A tyrosine on one of the target's helices stood in the middle of the binding site, its ring offering a greasy face and its hydroxyl a hydrogen bond. The target was a thioesterase domain-containing protein from Hydrocarboniphaga, possibly just one domain of it, and the binder was an 84-residue minibinder. Nothing was tested at the bench: all structures and effects on binding were computed.

Target sequence: MRSDQLLALLEAVGSYFANIESGFEYPMRMLEVKLTVPLAIESLRGSFKIEAKSLSSGTQDVYVEMQLKDRLGYVYASAVARLIKPGTYRPRSLRRH

Starting binder: MDFKLKIIADLDGDKLKIRIEEKRGGGEIVETFELDKDDDDDDDPIKKLKKKAKEAWKNYSKSPSAFELAAKILSAAYQILKNR

The two are predicted to dock like this:
């Protein structure tokens, strides 16, 4: 079972998505991933596509939906990742608002 | 805000091609990276991506953290497609 490789890929994509979406103002950290694998990853040949979009954005977290597909559009993996903006502590003298 | 990301990985022989499409509002940014493993096959693909991404970075507004994450994507995609 090659789920560790798949998880590593989806973690990297989710982290990329969240950090690009935020403009890298905050280092986003992945807290959890829910992964569904309806097709064997070992059957992928030569290429794949990952589509990612935001499901929701809160004040402290972002949920990212990702789908890994082959060239024909069959879904090999689907995931929802929760990434969190770090809690912001700022000394009172540095916070203006 | 509507932000969508599409990553297309294609391994042809020993050449990995990654296309990253970023769509935000009415704009789209496309980055393409190619990696050929044969010359420096004792080095991992991440070093090659970092070198090529550094050159593209001169025209790319994203932070160095984005290049590190792209390198992780490339490495993971390579492992999935090559090590079948």
């Amino acid at each position: 079972m090659r789920s560790d490789q798949l998880l590593a890929l989806l973690e990297a994509v989710g982290s990329y998505f969240a950090n690009i979406e935020s403009g890298f103002e905050y280092p986003m950290r992945m807290l959890e991933v829910k992964l569904t694998v309806p097709l064997a990853i070992e059957s992928l040949r030569g290429s794949f596509k990952i589509e990612a979009k935001s499901l929701s954005s809160g004040t402290q977290d972002v949920y990212v939906e990702m789908q890994l597909k082959d060239r024909l559009g069959y879904v090999y993996a689907s995931a929802v990742a929760r990434l969190i903006k770090p809690g912001t502590y700022r000394p009172r003298s540095l916070r203006r608002h | 805000m509507d932000f969508k990301l599409k990553i297309i990985a294609d391994l042809d022989g020993d050449k990995l091609k990654i296309r990253i499409e970023e769509k935000r509002g009415g704009g789209e940014i496309v980055e393409t990276f190619e990696l050929d493993k044969d010359d420096d096959d004792d080095d991992d693909p991440i070093k090659k991506l970092k070198k090529k991404a550094k050159e593209a970075w001169k025209n790319y507004s994203k932070s160095p953290s984005a290049f590190e994450l792209a390198a992780k994507i490339l490495s993971a995609a390579y492992q999935i497609l090559k090590n079948r």

That tyrosine was Tyr16. The binder's first strand paired with the target's backbone from Gly46 to Ala52, while its second helix lay across the target's Leu9, Tyr16 and Phe24. Each mutant was built from the best design so far, the current lead, and compared with it.

The first mutant combined Phe3Tyr, Ile8Val and Glu22Gln. Phe3 had rested against the target's Phe17, Ile20 and Glu21, Ile8 had grazed its Phe48 and Lys49, and Glu22 had hydrogen-bonded to its Tyr16. Predicted binding went up, and this became the current lead. Tyr3 and Val8 kept the old contacts, while Gln22 both bonded to the target's tyrosine and leaned against it. A neutral amide may sit more comfortably beside that ring than a charge, though no substitution was isolated.

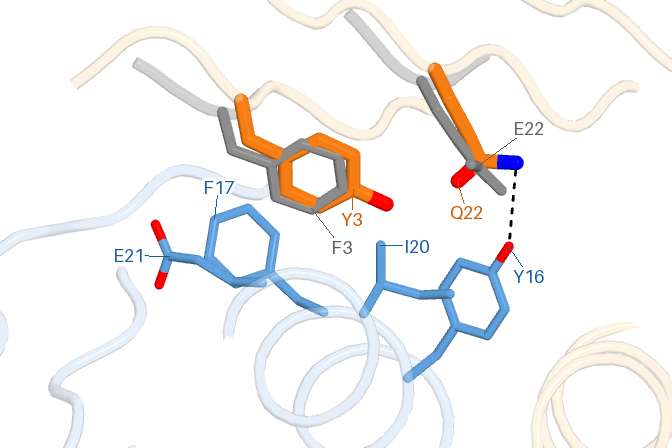
Phe3Tyr and Glu22Gln with the target's Tyr16, Phe17, Ile20 and Glu21; old side chains are gray, new ones orange and target residues blue. In every panel, a dashed line is a polar contact in that particular model; the text goes by what most predictions agree on, which may be fewer bonds.

Ala9Asn came with Ala66Lys. Ala9 had touched the target's Phe48 and paired with its backbone, and Ala66 had met its Phe24. The computed verdict on binding was much worse. The complex could not be placed reliably, so there were no new contacts to read. Both substitutions put polar groups where methyls had faced aromatic rings, and either could have been responsible.

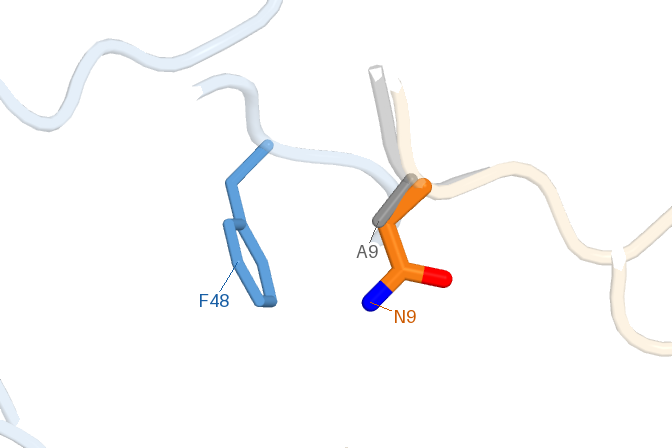
Ala9Asn with the target's Phe48.

Ala9Phe and Ala70Val replaced the alanines lying against the target's Phe48 and Tyr16, respectively. With these substitutions, predicted affinity rose, and both were carried forward in the current lead. Phe9 kept the backbone bond and spread across the target's Leu9, Phe48 and Ile50, apparently filling hydrophobic space that alanine had left empty. Val70 stayed against the tyrosine. The binder's Met1 also gained contacts with the target's Ala52, Lys53 and Glu65, while Tyr3 left the target's Phe17 and Ile20. The credit could not be divided.

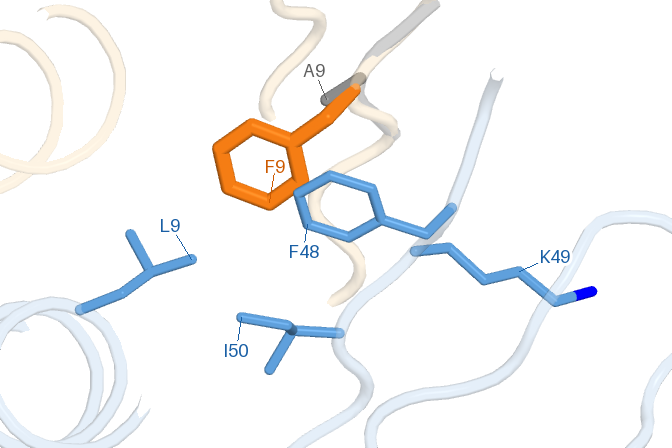
Ala9Phe with the target's Leu9, Phe48, Lys49 and Ile50.

Another mutant joined Ile7Val, Leu11Phe and Leu69Asp. On the target, Ile7 had touched Val13 and paired with Ile50; Leu11 had met Gly46 and Phe48 and bonded to the Ser47 backbone; and Leu69 had covered Ser15, Tyr16, Asn19 and Phe24. The result was a predicted loss of affinity. Val7 kept its partners, but Phe11 lost the backbone bond. Asp69 hydrogen-bonded to the target's Asn19 while giving up Ser15 and Phe24, probably a poor trade for leucine's nonpolar cover.

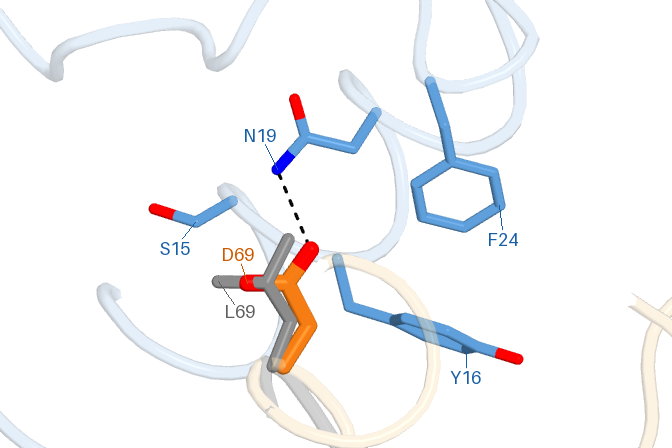
Leu69Asp with the target's Ser15, Tyr16, Asn19 and Phe24.

Lys4Tyr, Lys6Asn and Leu69Gln changed that same leucine and two lysines. Lys4 had formed a salt bridge with the target's Glu21, touched its Phe17 and paired with its Ala52, while Lys6 had lain against its Glu51. The binder bearing them fell far short of the current lead in predicted binding. Tyr4 made only glancing contact, Asn6 turned to the target's Lys49, and Gln69 retained only the target's Tyr16. Removing positive charges near glutamates and thinning the hydrophobic cover could both have hurt.

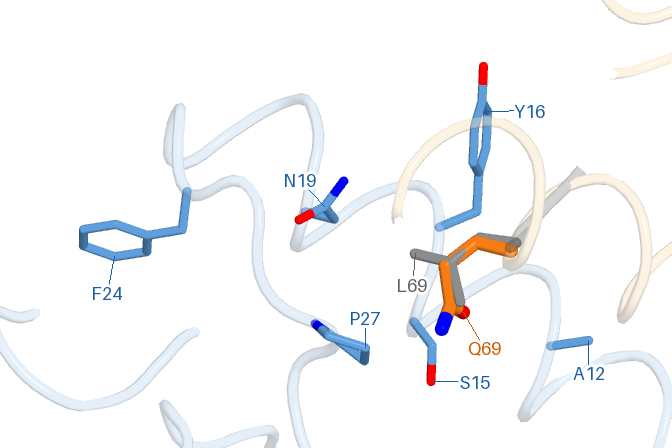
Leu69Gln with target residues including Ser15, Tyr16, Asn19 and Phe24.

Ile7Val was then paired with Ser63Pro. Ile7 had faced the target's Val13, and Ser63, in the loop before the binder's second helix, its Phe24. Modelled against the target, this mutant showed a large loss of affinity. Both new residues kept their partners, although the binder's Leu5, Leu11 and Gln22 each lost some packing. Serine can cap the start of a helix and proline cannot do so in the same way, so the cost may have been structural.

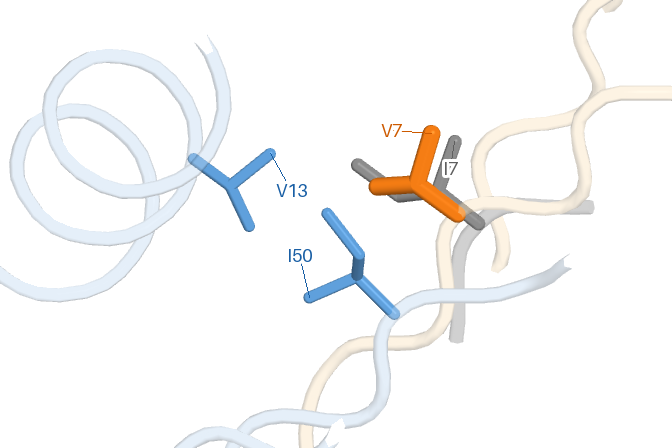
Ile7Val with the target's Val13 and Ile50.

Val8Leu, Gln22Phe and Leu69Tyr all added bulk. Val8 had skimmed the target's Phe48 and Lys49, while Gln22 and Leu69 had both contacted its Tyr16. Predicted binding went down sharply. Leu8 met the target's Lys49, Phe22 exchanged the tyrosine and its hydrogen bond for the target's Ile20, and Tyr69 lost the target's Phe24. Like aspartate and glutamine, tyrosine failed to reproduce leucine's reach, suggesting that shape mattered as well as hydrophobicity.

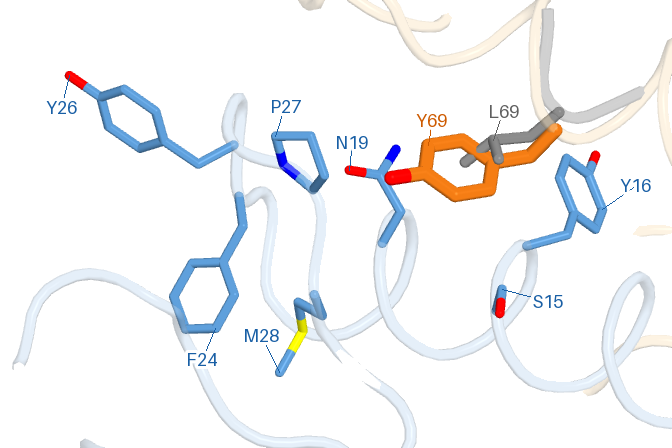
Leu69Tyr with target residues including Ser15, Tyr16, Asn19 and Phe24.

Asp41Thr, in a binder loop, and Ile46Asp, in its first helix, replaced residues with no lasting hold on the target. The verdict on predicted binding was far worse. Neither new residue reached the target, yet the binder's Trp57 lost its hydrogen bond to the target's Tyr16, and Gln22 stopped leaning on that ring. A charge in place of isoleucine may have disturbed the binder's core, and through it the interface.

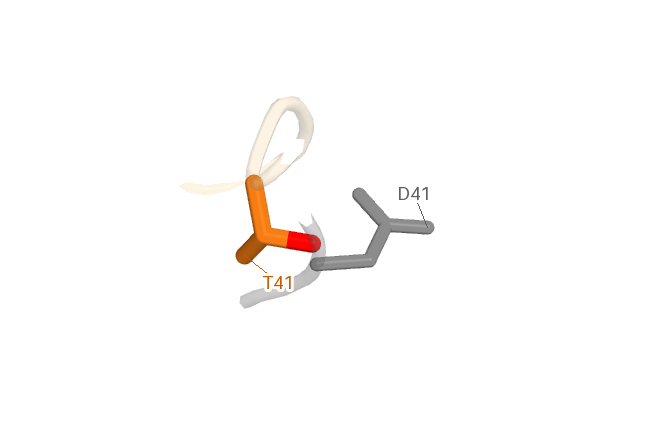
Asp41Thr, with the old binder laid onto the new pose and no target residue near enough to be drawn.

Tyr3Asn, Lys4Gln and Lys72Asp came together. Tyr3 had rested on the target's Glu51, Lys4 had bridged to its Glu21, and Lys72 had brushed its Ala12. With the binder so modified, its computed affinity fell. Asn3 met the target's Phe17 and Ile20 and hydrogen-bonded to its Glu21, while Asp72 remained peripheral. Gln4 lost both the salt bridge and the backbone pairing, which the new hydrogen bond seemingly did not repay.

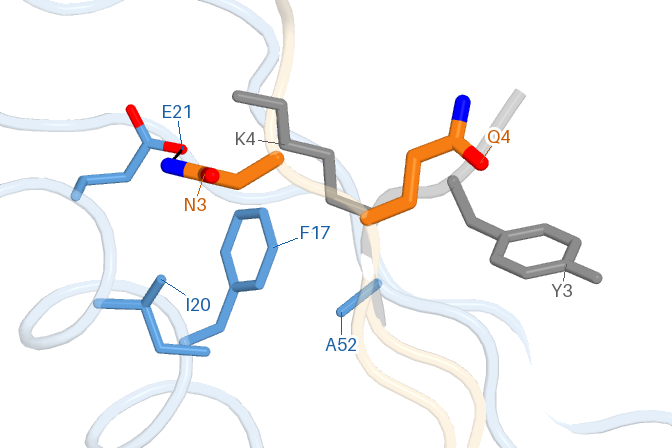
Tyr3Asn and Lys4Gln with the target's Phe17, Ile20, Glu21 and Ala52, the old binder laid onto the new pose.

Ile7Val and Leu11Phe returned as a pair, changing the strand residues facing the target's Val13 and Phe48. They led to a predicted loss of affinity. Val7 kept its contacts, Phe11 shifted its backbone bond from the target's Ser47 to Gly46, and the binder's Asp10 lost its own bond to that serine. The strand may have fitted less well. The earlier loss with this pair therefore could not be blamed simply on Leu69Asp.

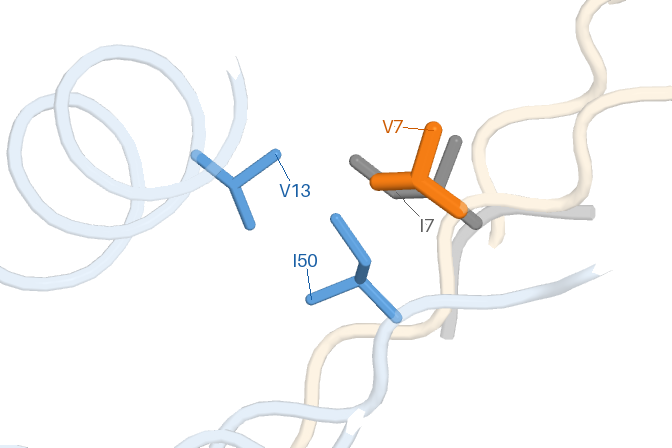
Ile7Val with the target's Val13 and Ile50.

Tyr3Leu and Ser63Pro altered loop residues that had touched the target's Glu51 and Phe24, respectively. The binder bearing them was predicted to perform far below the current lead. Leu3 moved to the target's Phe17, Ile20 and Glu21, the binder's Met1 lost contacts, and Pro63 stayed against the target's Phe24. A second large loss with this proline cast suspicion on it, though its contacts gave no explanation.

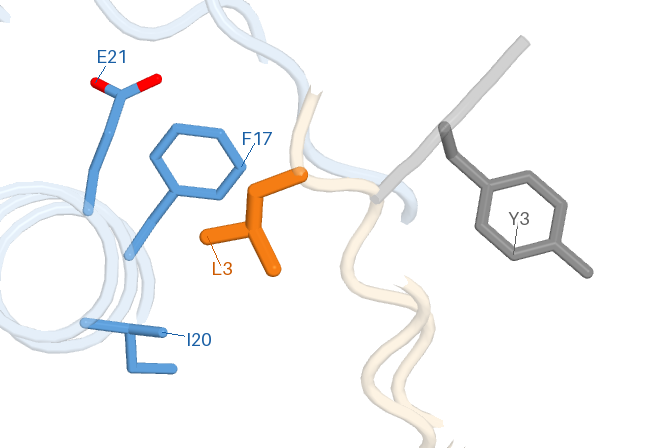
Tyr3Leu with the target's Phe17, Ile20 and Glu21, the old binder laid onto the new pose.

Lys4Thr and Leu11Phe changed opposite ends of the paired strand, where Lys4 had held the target's Glu21 and Ala52, and Leu11 its Gly46, Ser47 and Phe48. Against the target, the mutant showed a computed drop in affinity. Thr4 lacked the salt bridge and backbone bond, and Phe11 no longer touched the target's Gly46. Losing lysine's charge and reach was a plausible cause, but Phe11 had also accompanied earlier losses.

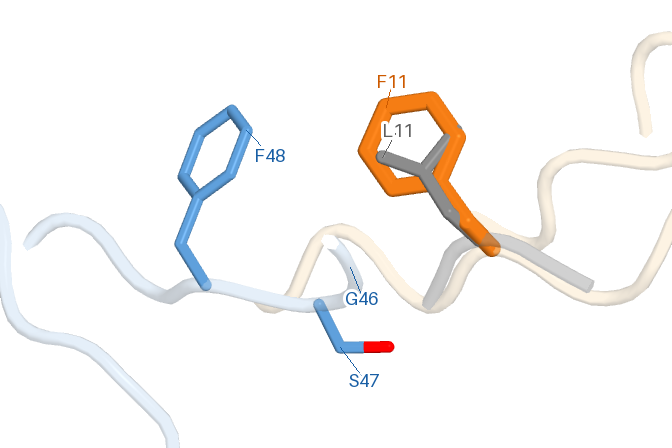
Leu11Phe with the target's Gly46, Ser47 and Phe48.

Met1Pro, Tyr3Leu and Lys72Ser formed another mutant. Met1 had lain across the target's Glu51, Ala52, Lys53, Glu65 and Gln67, Tyr3 had touched its Glu51, and Lys72 had grazed its Ala12. Predicted binding stayed about where it was, and the current lead was kept. Pro1 made no lasting contact, Leu3 settled on the target's Phe17, Ile20 and Glu21, and Ser72 stayed marginal. Lys4 lost its backbone pairing, but new bonds formed farther along the strand. The methionine's contacts thus seemed replaceable, and the tolerance of Leu3 here pointed further toward Ser63Pro in the earlier pair.

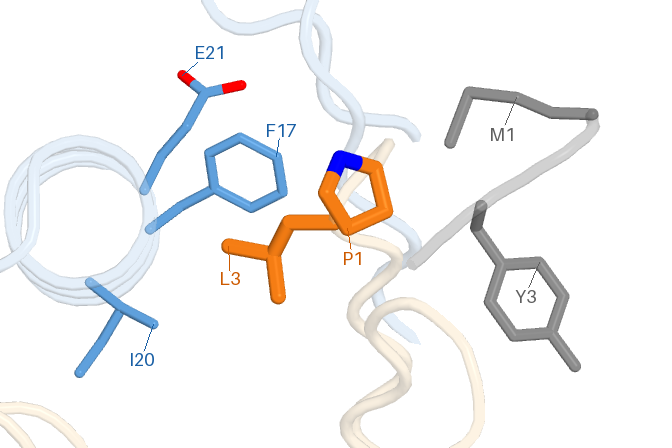
Tyr3Leu and Met1Pro with the target's Phe17, Ile20 and Glu21, the old binder laid onto the new pose.

Tyr3His, Phe9Glu and Ile80Phe followed. Tyr3 had met the target's Glu51, Phe9 its Leu9, Phe48 and Ile50, and Ile80 its Met1, Gln5 and Leu9. The modelled verdict on binding was much worse. The pose shifted: His3 paired with the target's Ala52, Glu9 merely brushed its Ser47, and Phe80 reached its Leu6, Ile41 and Phe48. The hydrophobic patch probably could not accommodate a carboxylate, and the new ring's contacts did not rescue the design.

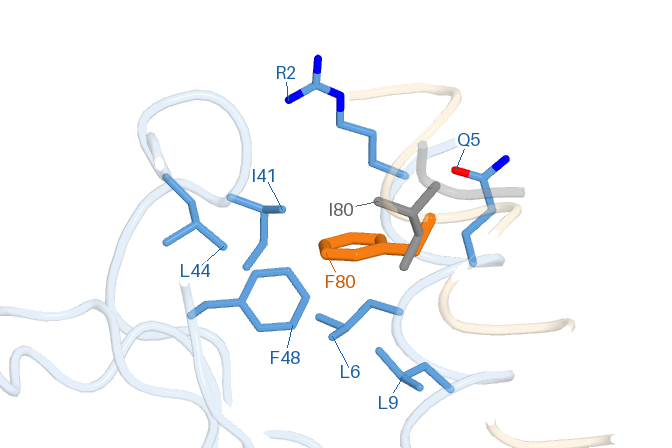
Ile80Phe with target residues including Gln5, Leu6, Leu9, Ile41 and Phe48.

Ser61His, Val70Ala and Gln79Glu were tried together. Ser61 had skimmed the target's Phe24, Val70 had pressed on its Tyr16, and Gln79 had skimmed its Gln5. Through these substitutions, expected affinity fell steeply. His61 made firmer contact with the phenylalanine, and the other two kept their partners, so the contacts did not explain the loss. Valine may have supported the tyrosine better than alanine, but that reversal was not isolated.

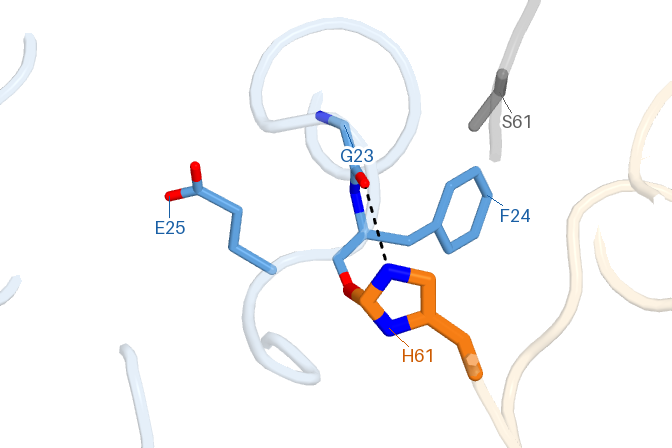
Ser61His with the target's Gly23, Phe24 and Glu25, the old binder laid onto the new pose.

Phe9Leu, Ala76Ser and Ala77Leu changed three binder residues around the target's Leu9, which Phe9 and Ala76 had touched and Ala77 had only grazed. The outcome was a large predicted loss of affinity. The binder's new leucine at position 9 kept the target's Phe48 but no longer reached its Leu9 or Ile50. Ser76 and Leu77 both contacted the target's leucine. A smaller side chain on the strand probably underfilled the patch, although polarity or crowding from the helix could have contributed.

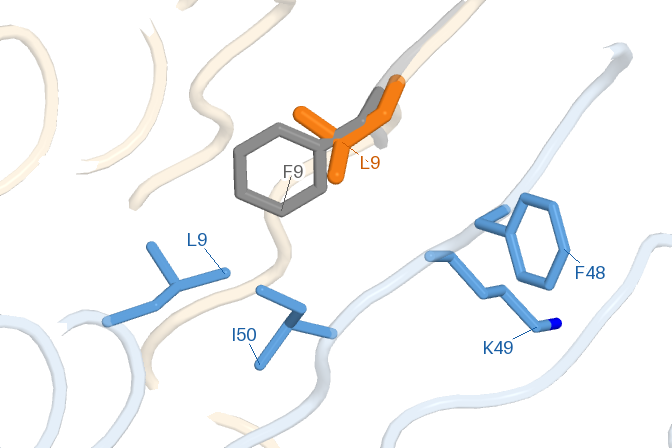
Phe9Leu with the target's Leu9, Phe48, Lys49 and Ile50.

The best design overall was the third mutant, carrying Phe3Tyr, Ile8Val, Ala9Phe, Glu22Gln and Ala70Val. Its interface was confidently modelled, and it was predicted to bind far better than the start.

Final binder: MDYKLKIVFDLDGDKLKIRIEQKRGGGEIVETFELDKDDDDDDDPIKKLKKKAKEAWKNYSKSPSAFELVAKILSAAYQILKNR

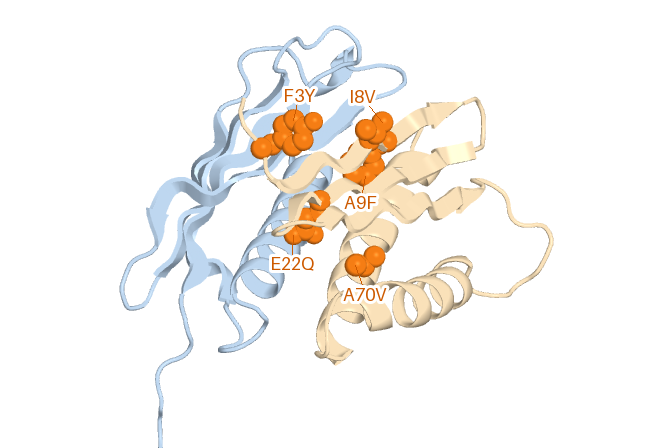
The whole final complex, with the target pale blue, the binder pale orange and side chains differing from the start shown as orange spheres.

The predictions favored a binder strand paired along the target's Ser47 to Ala52, with a large aromatic side chain at binder position 9 covering the target's Leu9, Phe48 and Ile50. Along that strand they favored Ile7, Leu11 and a long, positive Lys4 within reach of the target's Glu21. Around the target's Tyr16, they favored hydrogen bonds from the binder's Gln22 and Trp57 and aliphatic cover from Leu69, Val70 and Ile73, with the leucine extending to the target's Phe24. Binder positions 1, 3 and 72 looked more forgiving.

Since substitutions always came in groups, these preferences remained inferences. The predictions argued against polar residues at binder positions 9 and 69, lysine at 66, aromatic rings at 11, 22 or 69, proline at 63, and a charge in place of the binder's Ile46.